# Reading a nanobody interface, one variant at a time

The target, a glyoxalase/bleomycin resistance/dioxygenase superfamily protein: MSSKTNKIFVNLPVENLDRSVEFFTQLGYTFNPQFTDENATCMIISESIFAMLLVKPYFKGFTKKEIPNTTTDSEVIVALSADTRATVDELVDNAIKAGAKITNEPSDLGFMYSRSFQDLDGHLWEIVYMDESTVDEG

The starting nanobody: QVQLQESGGGLVQAGGSLRLSCKASGITVSDYVMTWYRQAPGKERELVALISTTGNTNTVDSVKGRFTISRDNVQNTVYLEMNNLKPEDTAVYYCNARNFLGMEKYWGQGTQVTVSS

Predicted structure:
Amino acid sequence: MSSKTNKIFVNLPVENLDRSVEFFTQLGYTFNPQFTDENATCMIISESIFAMLLVKPYFKGFTKKEIPNTTTDSEVIVALSADTRATVDELVDNAIKAGAKITNEPSDLGFMYSRSFQDLDGHLWEIVYMDESTVDEG
Amino acid sequence: QVQLQESGGGLVQAGGSLRLSCKASGITVSDYVMTWYRQAPGKERELVALISTTGNTNTVDSVKGRFTISRDNVQNTVYLEMNNLKPEDTAVYYCNARNFLGMEKYWGQGTQVTVSS
């Protein structure tokens, strides 16, 4: 039997794990307690989408490269879907209340609505709603 | 059943060396992130060194240059070579295995290392 990919684990270095857990809890995310200790946790985004939050010493064990300085450099943008425009606003508004920074103006193309934020460690997030009824017409 | 068995601890004079072993059964060590932790009396447990599934290693600054983690896939064992030991290295040392998916985490019972001056 060969396996096929059916999950994603995005690994993100963080300065302070408890701070990050508190931040993402305010956004409504939960964490897997079996994987949680002082160095790492698994944030449950959906049934198949996870983010591993790793303190920097632990993260460095997985790579020989430097962790980028997120205050001056872009790394990656994690884009997550939302079921409605209201969900985009709720999630991003909660992120700002929890201390995230606004990075861009909202983007509203009618069929697609997105908002972005930078979390407490400078990681870039985008929350996107897409109206599926207009996508199939092309 | 998964079991991690640490060995190699003991009493050693400052400046000395020890080699800790973590023998695994029920898992294959190369499929897991293998980590050594230590806990001194009255202190929080802290990460010491790790070796990833791909063989990359990381050692915390306080022991860098003195401690080395390695893996023997034939013996299914992870080692911690500890050189130039100091009294502040005195602690119970624990072996830990965590798979990349985050759903499995196993601990050994620990081995005592005591460094006398």

The site on the target combines helical residues (Gln34, Phe35, Pro57, Tyr58, Lys60 to Phe62), strand residues (including Phe9, Cys42, Phe50, Met52 and Leu54) and loops (including Asp37 to Asn39). Numbering runs sequentially along each chain, with no antibody scheme.

Every structure and binding verdict here comes from computation rather than experiment. Each variant carries replacements in the binder and is compared with the template, the best design so far. The first template is the starting nanobody, which has no reliably modelled position on the target.

## The CDR3 and CDR2 loops

Does the pair F100L and M103F do anything to binding?

Result: Yes, it is predicted to weaken it. These replacements remove an aromatic ring at one CDR3 position and add one at another. Neither design docks convincingly, so contacts cannot explain the loss.

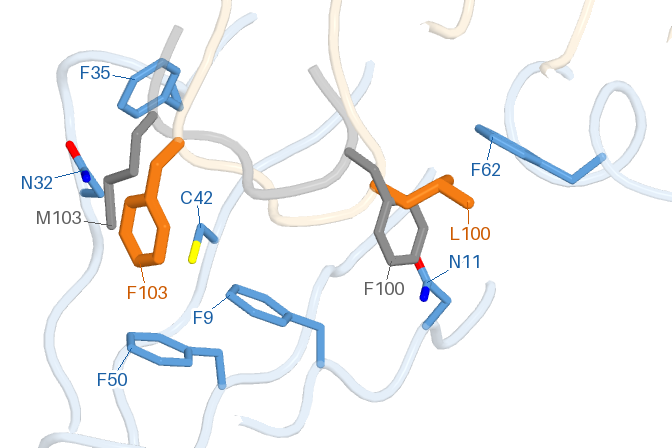
F100L and M103F near target Phe9, Phe35 and Phe62, with old side chains gray, new ones orange and target residues blue. These views use one predicted model apiece and draw its polar contacts as dashes; the text counts only contacts that most of the models share.

Does binding survive L50W with S52L intact?

Result: No, computed binding weakens. Both replacements add hydrophobic bulk to CDR2, but the placement stays uncertain and neither can be singled out.

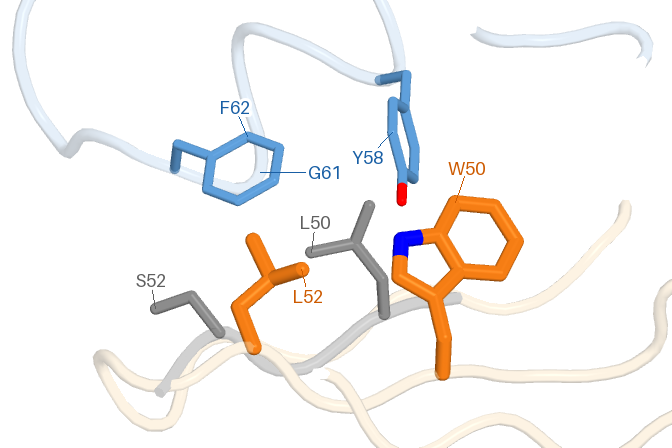
L50W and S52L beside target Tyr58, Gly61 and Phe62.

Would L50I hurt how the binder sticks to the target?

Result: No, it is expected to help, and this variant becomes the template. A credible complex appears, with Ile50 of CDR2 against target Tyr58, Gly61 and Phe62. Isoleucine is as large as leucine but branches nearer the backbone, a shape that may fit this aromatic surface better.

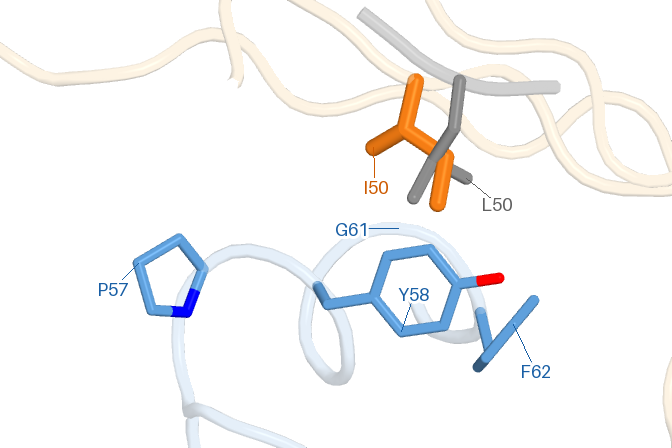
L50I beside target Pro57, Tyr58, Gly61 and Phe62.

Does N58W make the binder less effective?

Result: Yes, far less effective in the prediction. Asn58 in CDR2 hydrogen-bonds to the backbone of target Pro57 and rests against target Lys60. With tryptophan, no dependable pose remains, perhaps because a large ring cannot reproduce the small amide's bond.

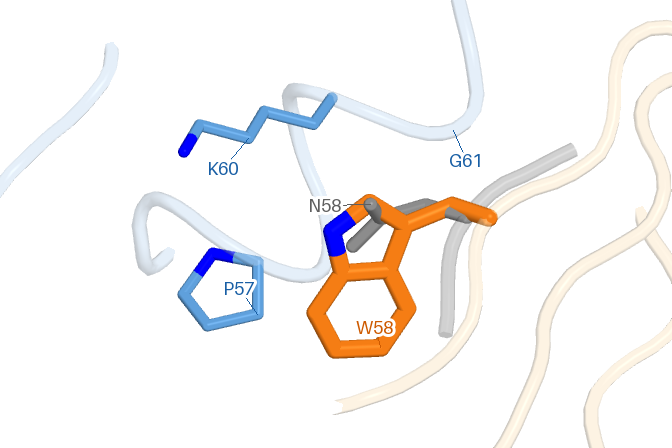
N58W beside target Pro57, Lys60 and Gly61.

How should the R98K variant rank against the template?

Result: Above it in predicted binding, so Lys98 is carried forward. Arg98 in CDR3 forms a salt bridge with target Asp37. Lysine keeps that bridge and also hydrogen-bonds to and lies against target Tyr58, while the binder's Leu101 reaches target Met52. The slimmer cation may let the loop settle more closely.

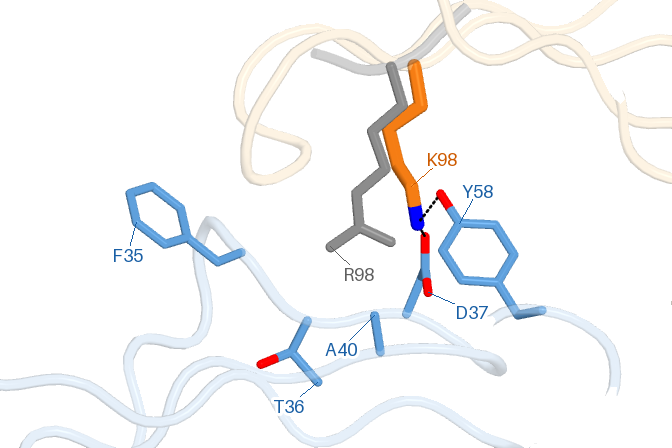
R98K among target Phe35, Asp37 and Tyr58.

How does binding shift, if at all, with I50Q and L101Y?

Result: It shifts sharply downward in the model. In the template, Ile50 meets target Tyr58, Gly61 and Phe62, and Leu101 in CDR3 meets target Phe9, Phe35 and Met52. The variant has no trustworthy placement. A polar amide at the first patch or a larger ring at the second could be responsible.

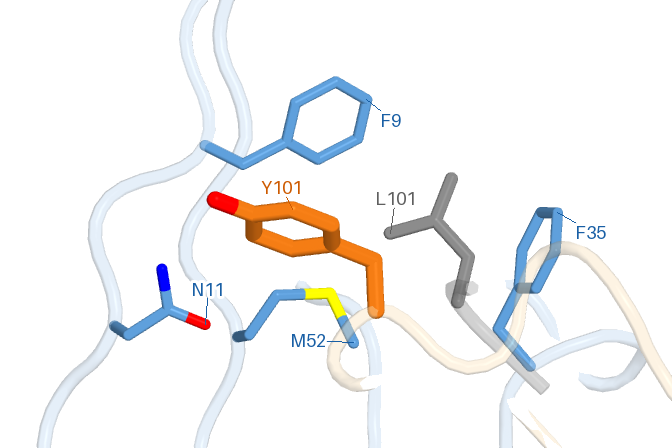
L101Y near target Phe9, Phe35 and Met52.

## CDR3 and the surface around target Phe35

Does K98R with M103L change binding at all?

Result: Yes, predicted binding falls. Arg98 keeps the hydrogen bond to target Tyr58 but loses lysine's packing there and its salt bridge to target Asp37. Leu103 touches target Phe35, as methionine does. The binder's Val33 also leaves target Tyr58, and Leu101 leaves target Phe35 and Met52. Arginine is a plausible cause, given the R98K result, but this pair does not isolate it.

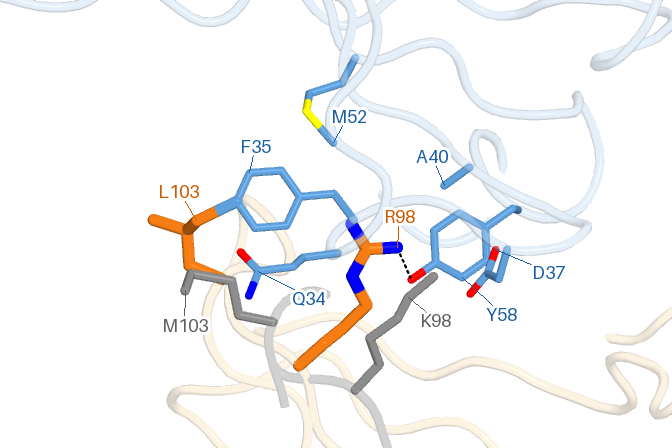
K98R and M103L near target Phe35, Asp37 and Tyr58.

Does binding come through K105S intact?

Result: Yes, and the prediction improves greatly, making this the template. Lys105 in CDR3 hydrogen-bonds to the backbone of target Thr36, whereas serine sits against target Phe35.

The interface rearranges around it. Framework Tyr37 gains a hydrogen bond to target Asp37, and framework Arg45 meets target Glu38. Lys98 trades its contacts with target Tyr58 for a hydrogen bond to the backbone of target Phe35, a residue that Leu101 no longer touches. A short side chain probably makes room for this seating.

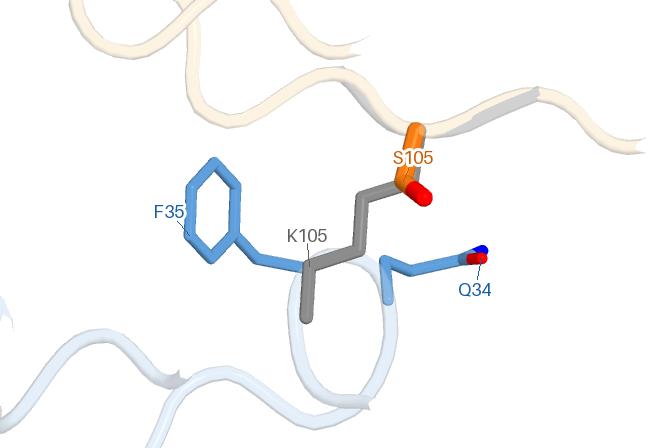
K105S near target Gln34 and Phe35, with the old binder laid onto the new pose.

Would D31I with M103L harm the binder's hold?

Result: No, the pair is predicted to help, and both replacements are kept. Position 31 in CDR1 makes no lasting target contact as aspartate or isoleucine. In this template, Met103 touches target Asn32, Cys42 and Phe50. Leucine gives up the asparagine and adds target Phe9 and Phe35. A branched hydrocarbon plausibly suits that aromatic pocket, although the gain cannot be assigned to either replacement alone.

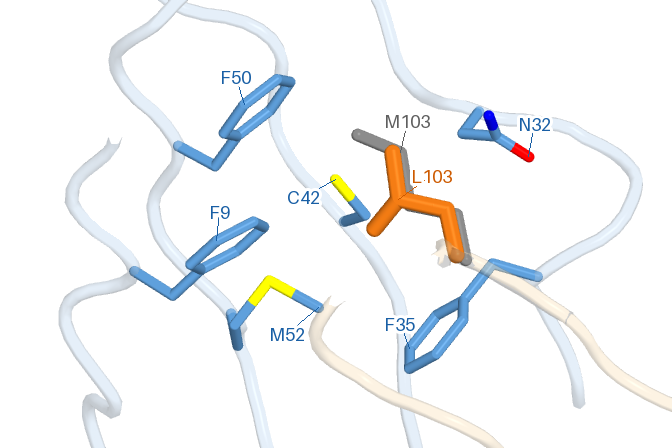
M103L among target Phe9, Phe35, Cys42 and Phe50.

Does F100M render the binder less effective?

Result: Yes, by the computed ranking. Phe100 in CDR3 spans target Phe35, Met52, Leu54, Tyr58 and Phe62. Methionine loses Tyr58 and Phe62, and new contacts from Ile50 to target Phe62 and Leu103 to target Met52 do not compensate. A broad, flat ring seems better able to bridge this hollow than a flexible chain.

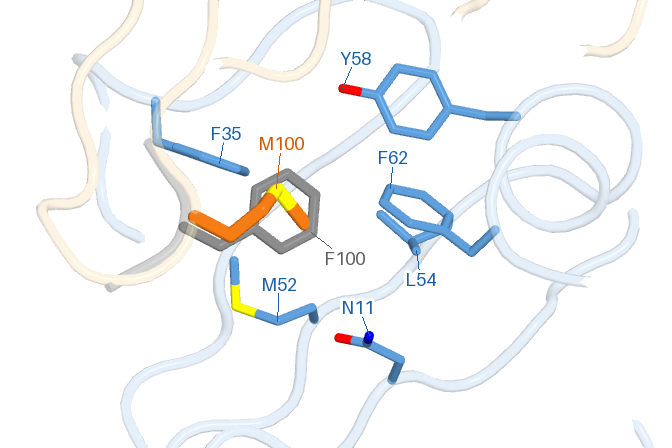
F100M among target Phe35, Met52, Leu54, Tyr58 and Phe62.

## The edges of the interface

Where should the N58H variant stand against the template?

Result: Far below it in predicted binding. Histidine touches target Pro57 and Lys60 but lacks asparagine's hydrogen bond to the Pro57 backbone. The binder's Tyr37 also stops packing against target Asp37. Polarity alone seems insufficient at position 58, where the donor's reach and direction probably matter.

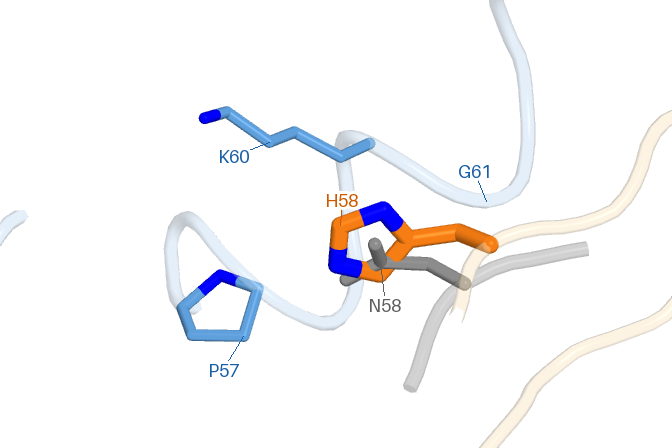
N58H beside target Pro57, Lys60 and Gly61.

Which way, if any, does S105K move binding?

Result: Steeply downward, according to the model. Lysine swaps serine's contact with target Phe35 for its earlier bond to the backbone of target Thr36. Some contacts form elsewhere, but the binder's Tyr37 loses its hydrogen bond and packing with target Asp37, and its Thr35 leaves target Tyr58. This reversal suggests that a local hydrogen bond can cost more across the interface than it gains.

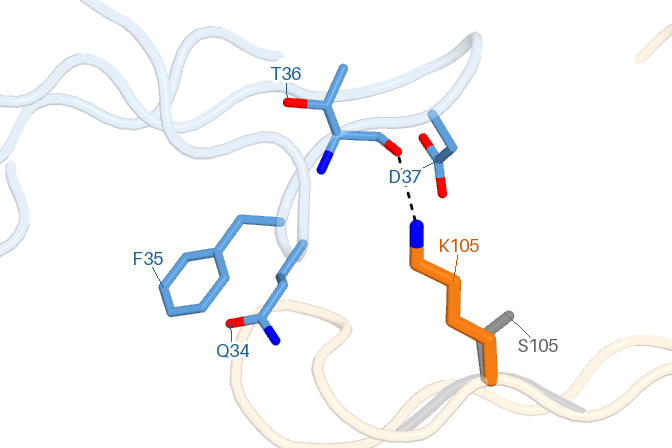
S105K near target Phe35, Thr36 and Asp37, with the old binder laid onto the new pose.

Does S52N do anything to binding?

Result: Not really, it is predicted to be about neutral, and serine stays. Ser52 in CDR2 lies against target Phe62. Asparagine instead touches target Gly61 and hydrogen-bonds to its backbone, while the binder's Asn56 bonds to the backbone of target Lys60. The new bonds may simply offset the lost packing.

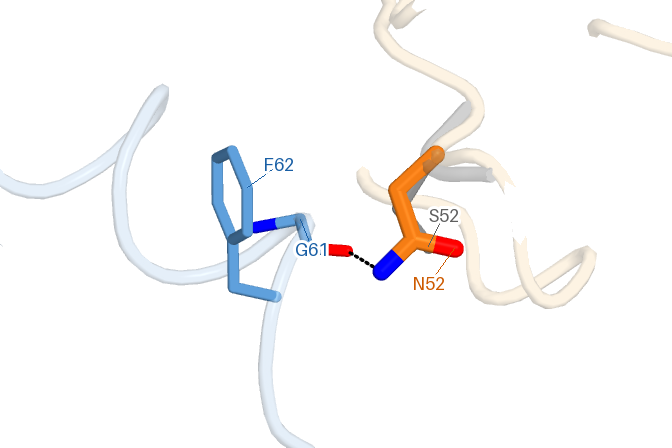
S52N beside target Gly61 and Phe62.

## The surface around target Tyr58

Does binding survive I50Q with K98F intact?

Result: No, computed binding weakens drastically. The template's Ile50 lies on target Tyr58, while Lys98 pairs with target Asp37, rests against target Phe35 and bonds to its backbone. The variant cannot be placed reliably. Phenylalanine offers neither charge nor a side-chain donor, and glutamine makes a hydrophobic contact polar, so either could contribute.

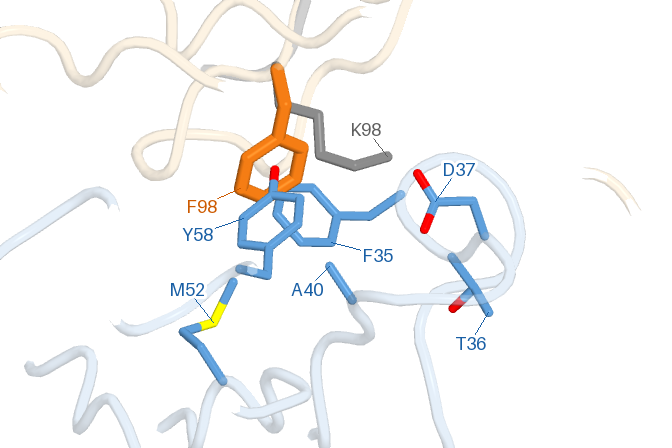
K98F near target Phe35, Asp37 and Tyr58, with the variant laid onto the earlier design's pose.

Would V33Y hurt how the binder sticks?

Result: Yes, it is predicted to hurt badly. Val33 in CDR1 touches target Tyr58 and Phe62. Tyrosine keeps only Phe62, and the binder's Ser52 loses its contact with that ring. The space probably suits a compact side chain, so extra bulk reduces packing.

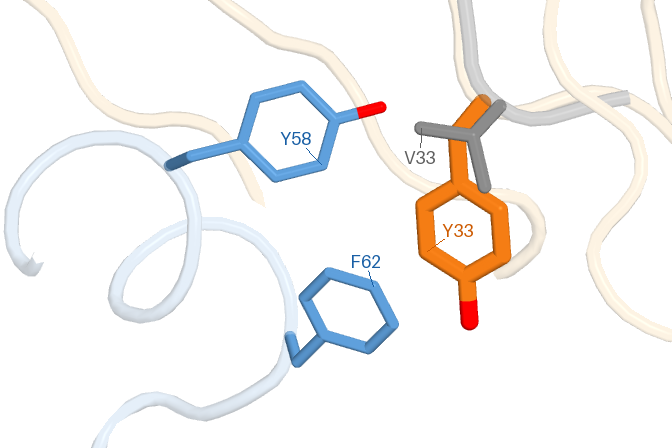
V33Y beside target Tyr58 and Phe62.

Does N58W with E104M leave the binder less effective?

Result: Yes, much less so in the model. Trp58 lies against target Pro57, Lys60 and Gly61 without asparagine's backbone bond. In CDR3, Glu104 only grazes target Phe35, and methionine only grazes target Gln34 and Phe35. The binder's Thr35, Tyr37 and Arg45 lose packing on target Tyr58, Asp37 and Glu38, respectively. Tryptophan is the likelier cause, since it also fares poorly alone.

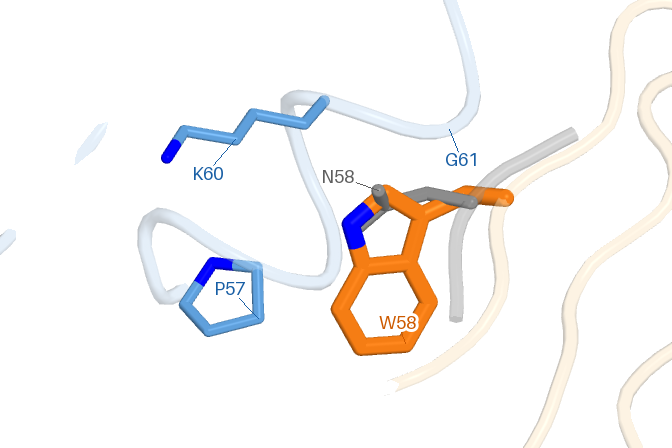
N58W beside target Pro57, Lys60 and Gly61.

## The hydrophobic pocket and CDR1

How should the L103I variant rank against the template?

Result: About level in predicted binding, so leucine remains. Isoleucine preserves the contacts with target Phe9, Phe35, Cys42 and Phe50 and adds target Asn32. This pocket appears to accept either branching pattern.

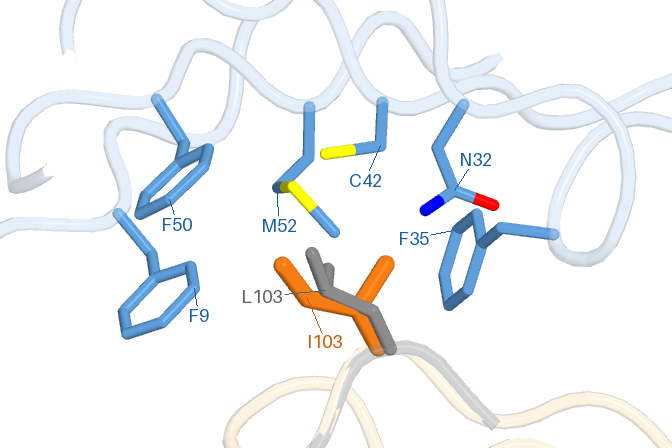
L103I among target Phe9, Asn32, Phe35, Cys42 and Phe50.

How does binding shift, if at all, with T35W?

Result: Predicted binding drops heavily. Thr35 in CDR1 sits against target Tyr58, and with tryptophan no convincing complex forms. The large ring probably crowds a spot where the two proteins come close.

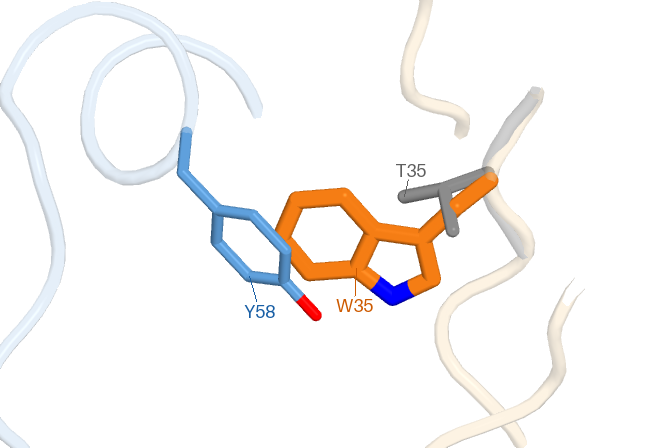
T35W beside target Tyr58, with the variant laid onto the earlier design's pose.

## What this target wants

The best design carries D31I, L50I, R98K, M103L and K105S. It has a confidently modelled interface and is predicted to bind far better than the start.

Its sequence: QVQLQESGGGLVQAGGSLRLSCKASGITVSIYVMTWYRQAPGKERELVAIISTTGNTNTVDSVKGRFTISRDNVQNTVYLEMNNLKPEDTAVYYCNAKNFLGLESYWGQGTQVTVSS

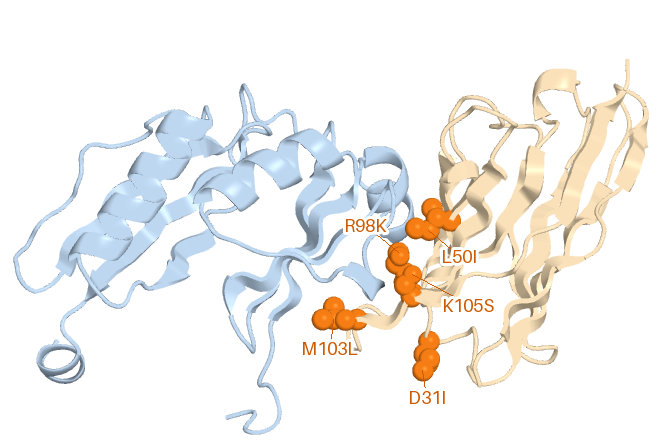
The final complex, with the target pale blue, the binder pale orange and side chains that differ from the start as orange spheres.

The predictions favor a hydrophobic CDR3. Phe100 spans the hollow from target Phe35 to Phe62, Leu101 meets target Phe9, and leucine or isoleucine at 103 fills the pocket by target Cys42 and Phe50. Against target Tyr58, they favor the binder's compact Val33, Thr35 and Ile50.

The favored polar contacts are specific. Lys98 pairs with target Asp37 and bonds to the backbone of target Phe35, while Asn58 bonds to the backbone of target Pro57. Small Ser105 appears to let framework Tyr37 and Arg45 engage the target's loop from Asp37 to Asn39. Binder position 52 accepts serine or asparagine.

In the binder, the predictions argue against large rings at 33 and 35, histidine or tryptophan at 58, methionine at 100 and lysine at 105, and they prefer lysine to arginine at 98. Glutamine at 50, phenylalanine at 98 and tyrosine at 101 also look unpromising, though each appears only alongside another replacement.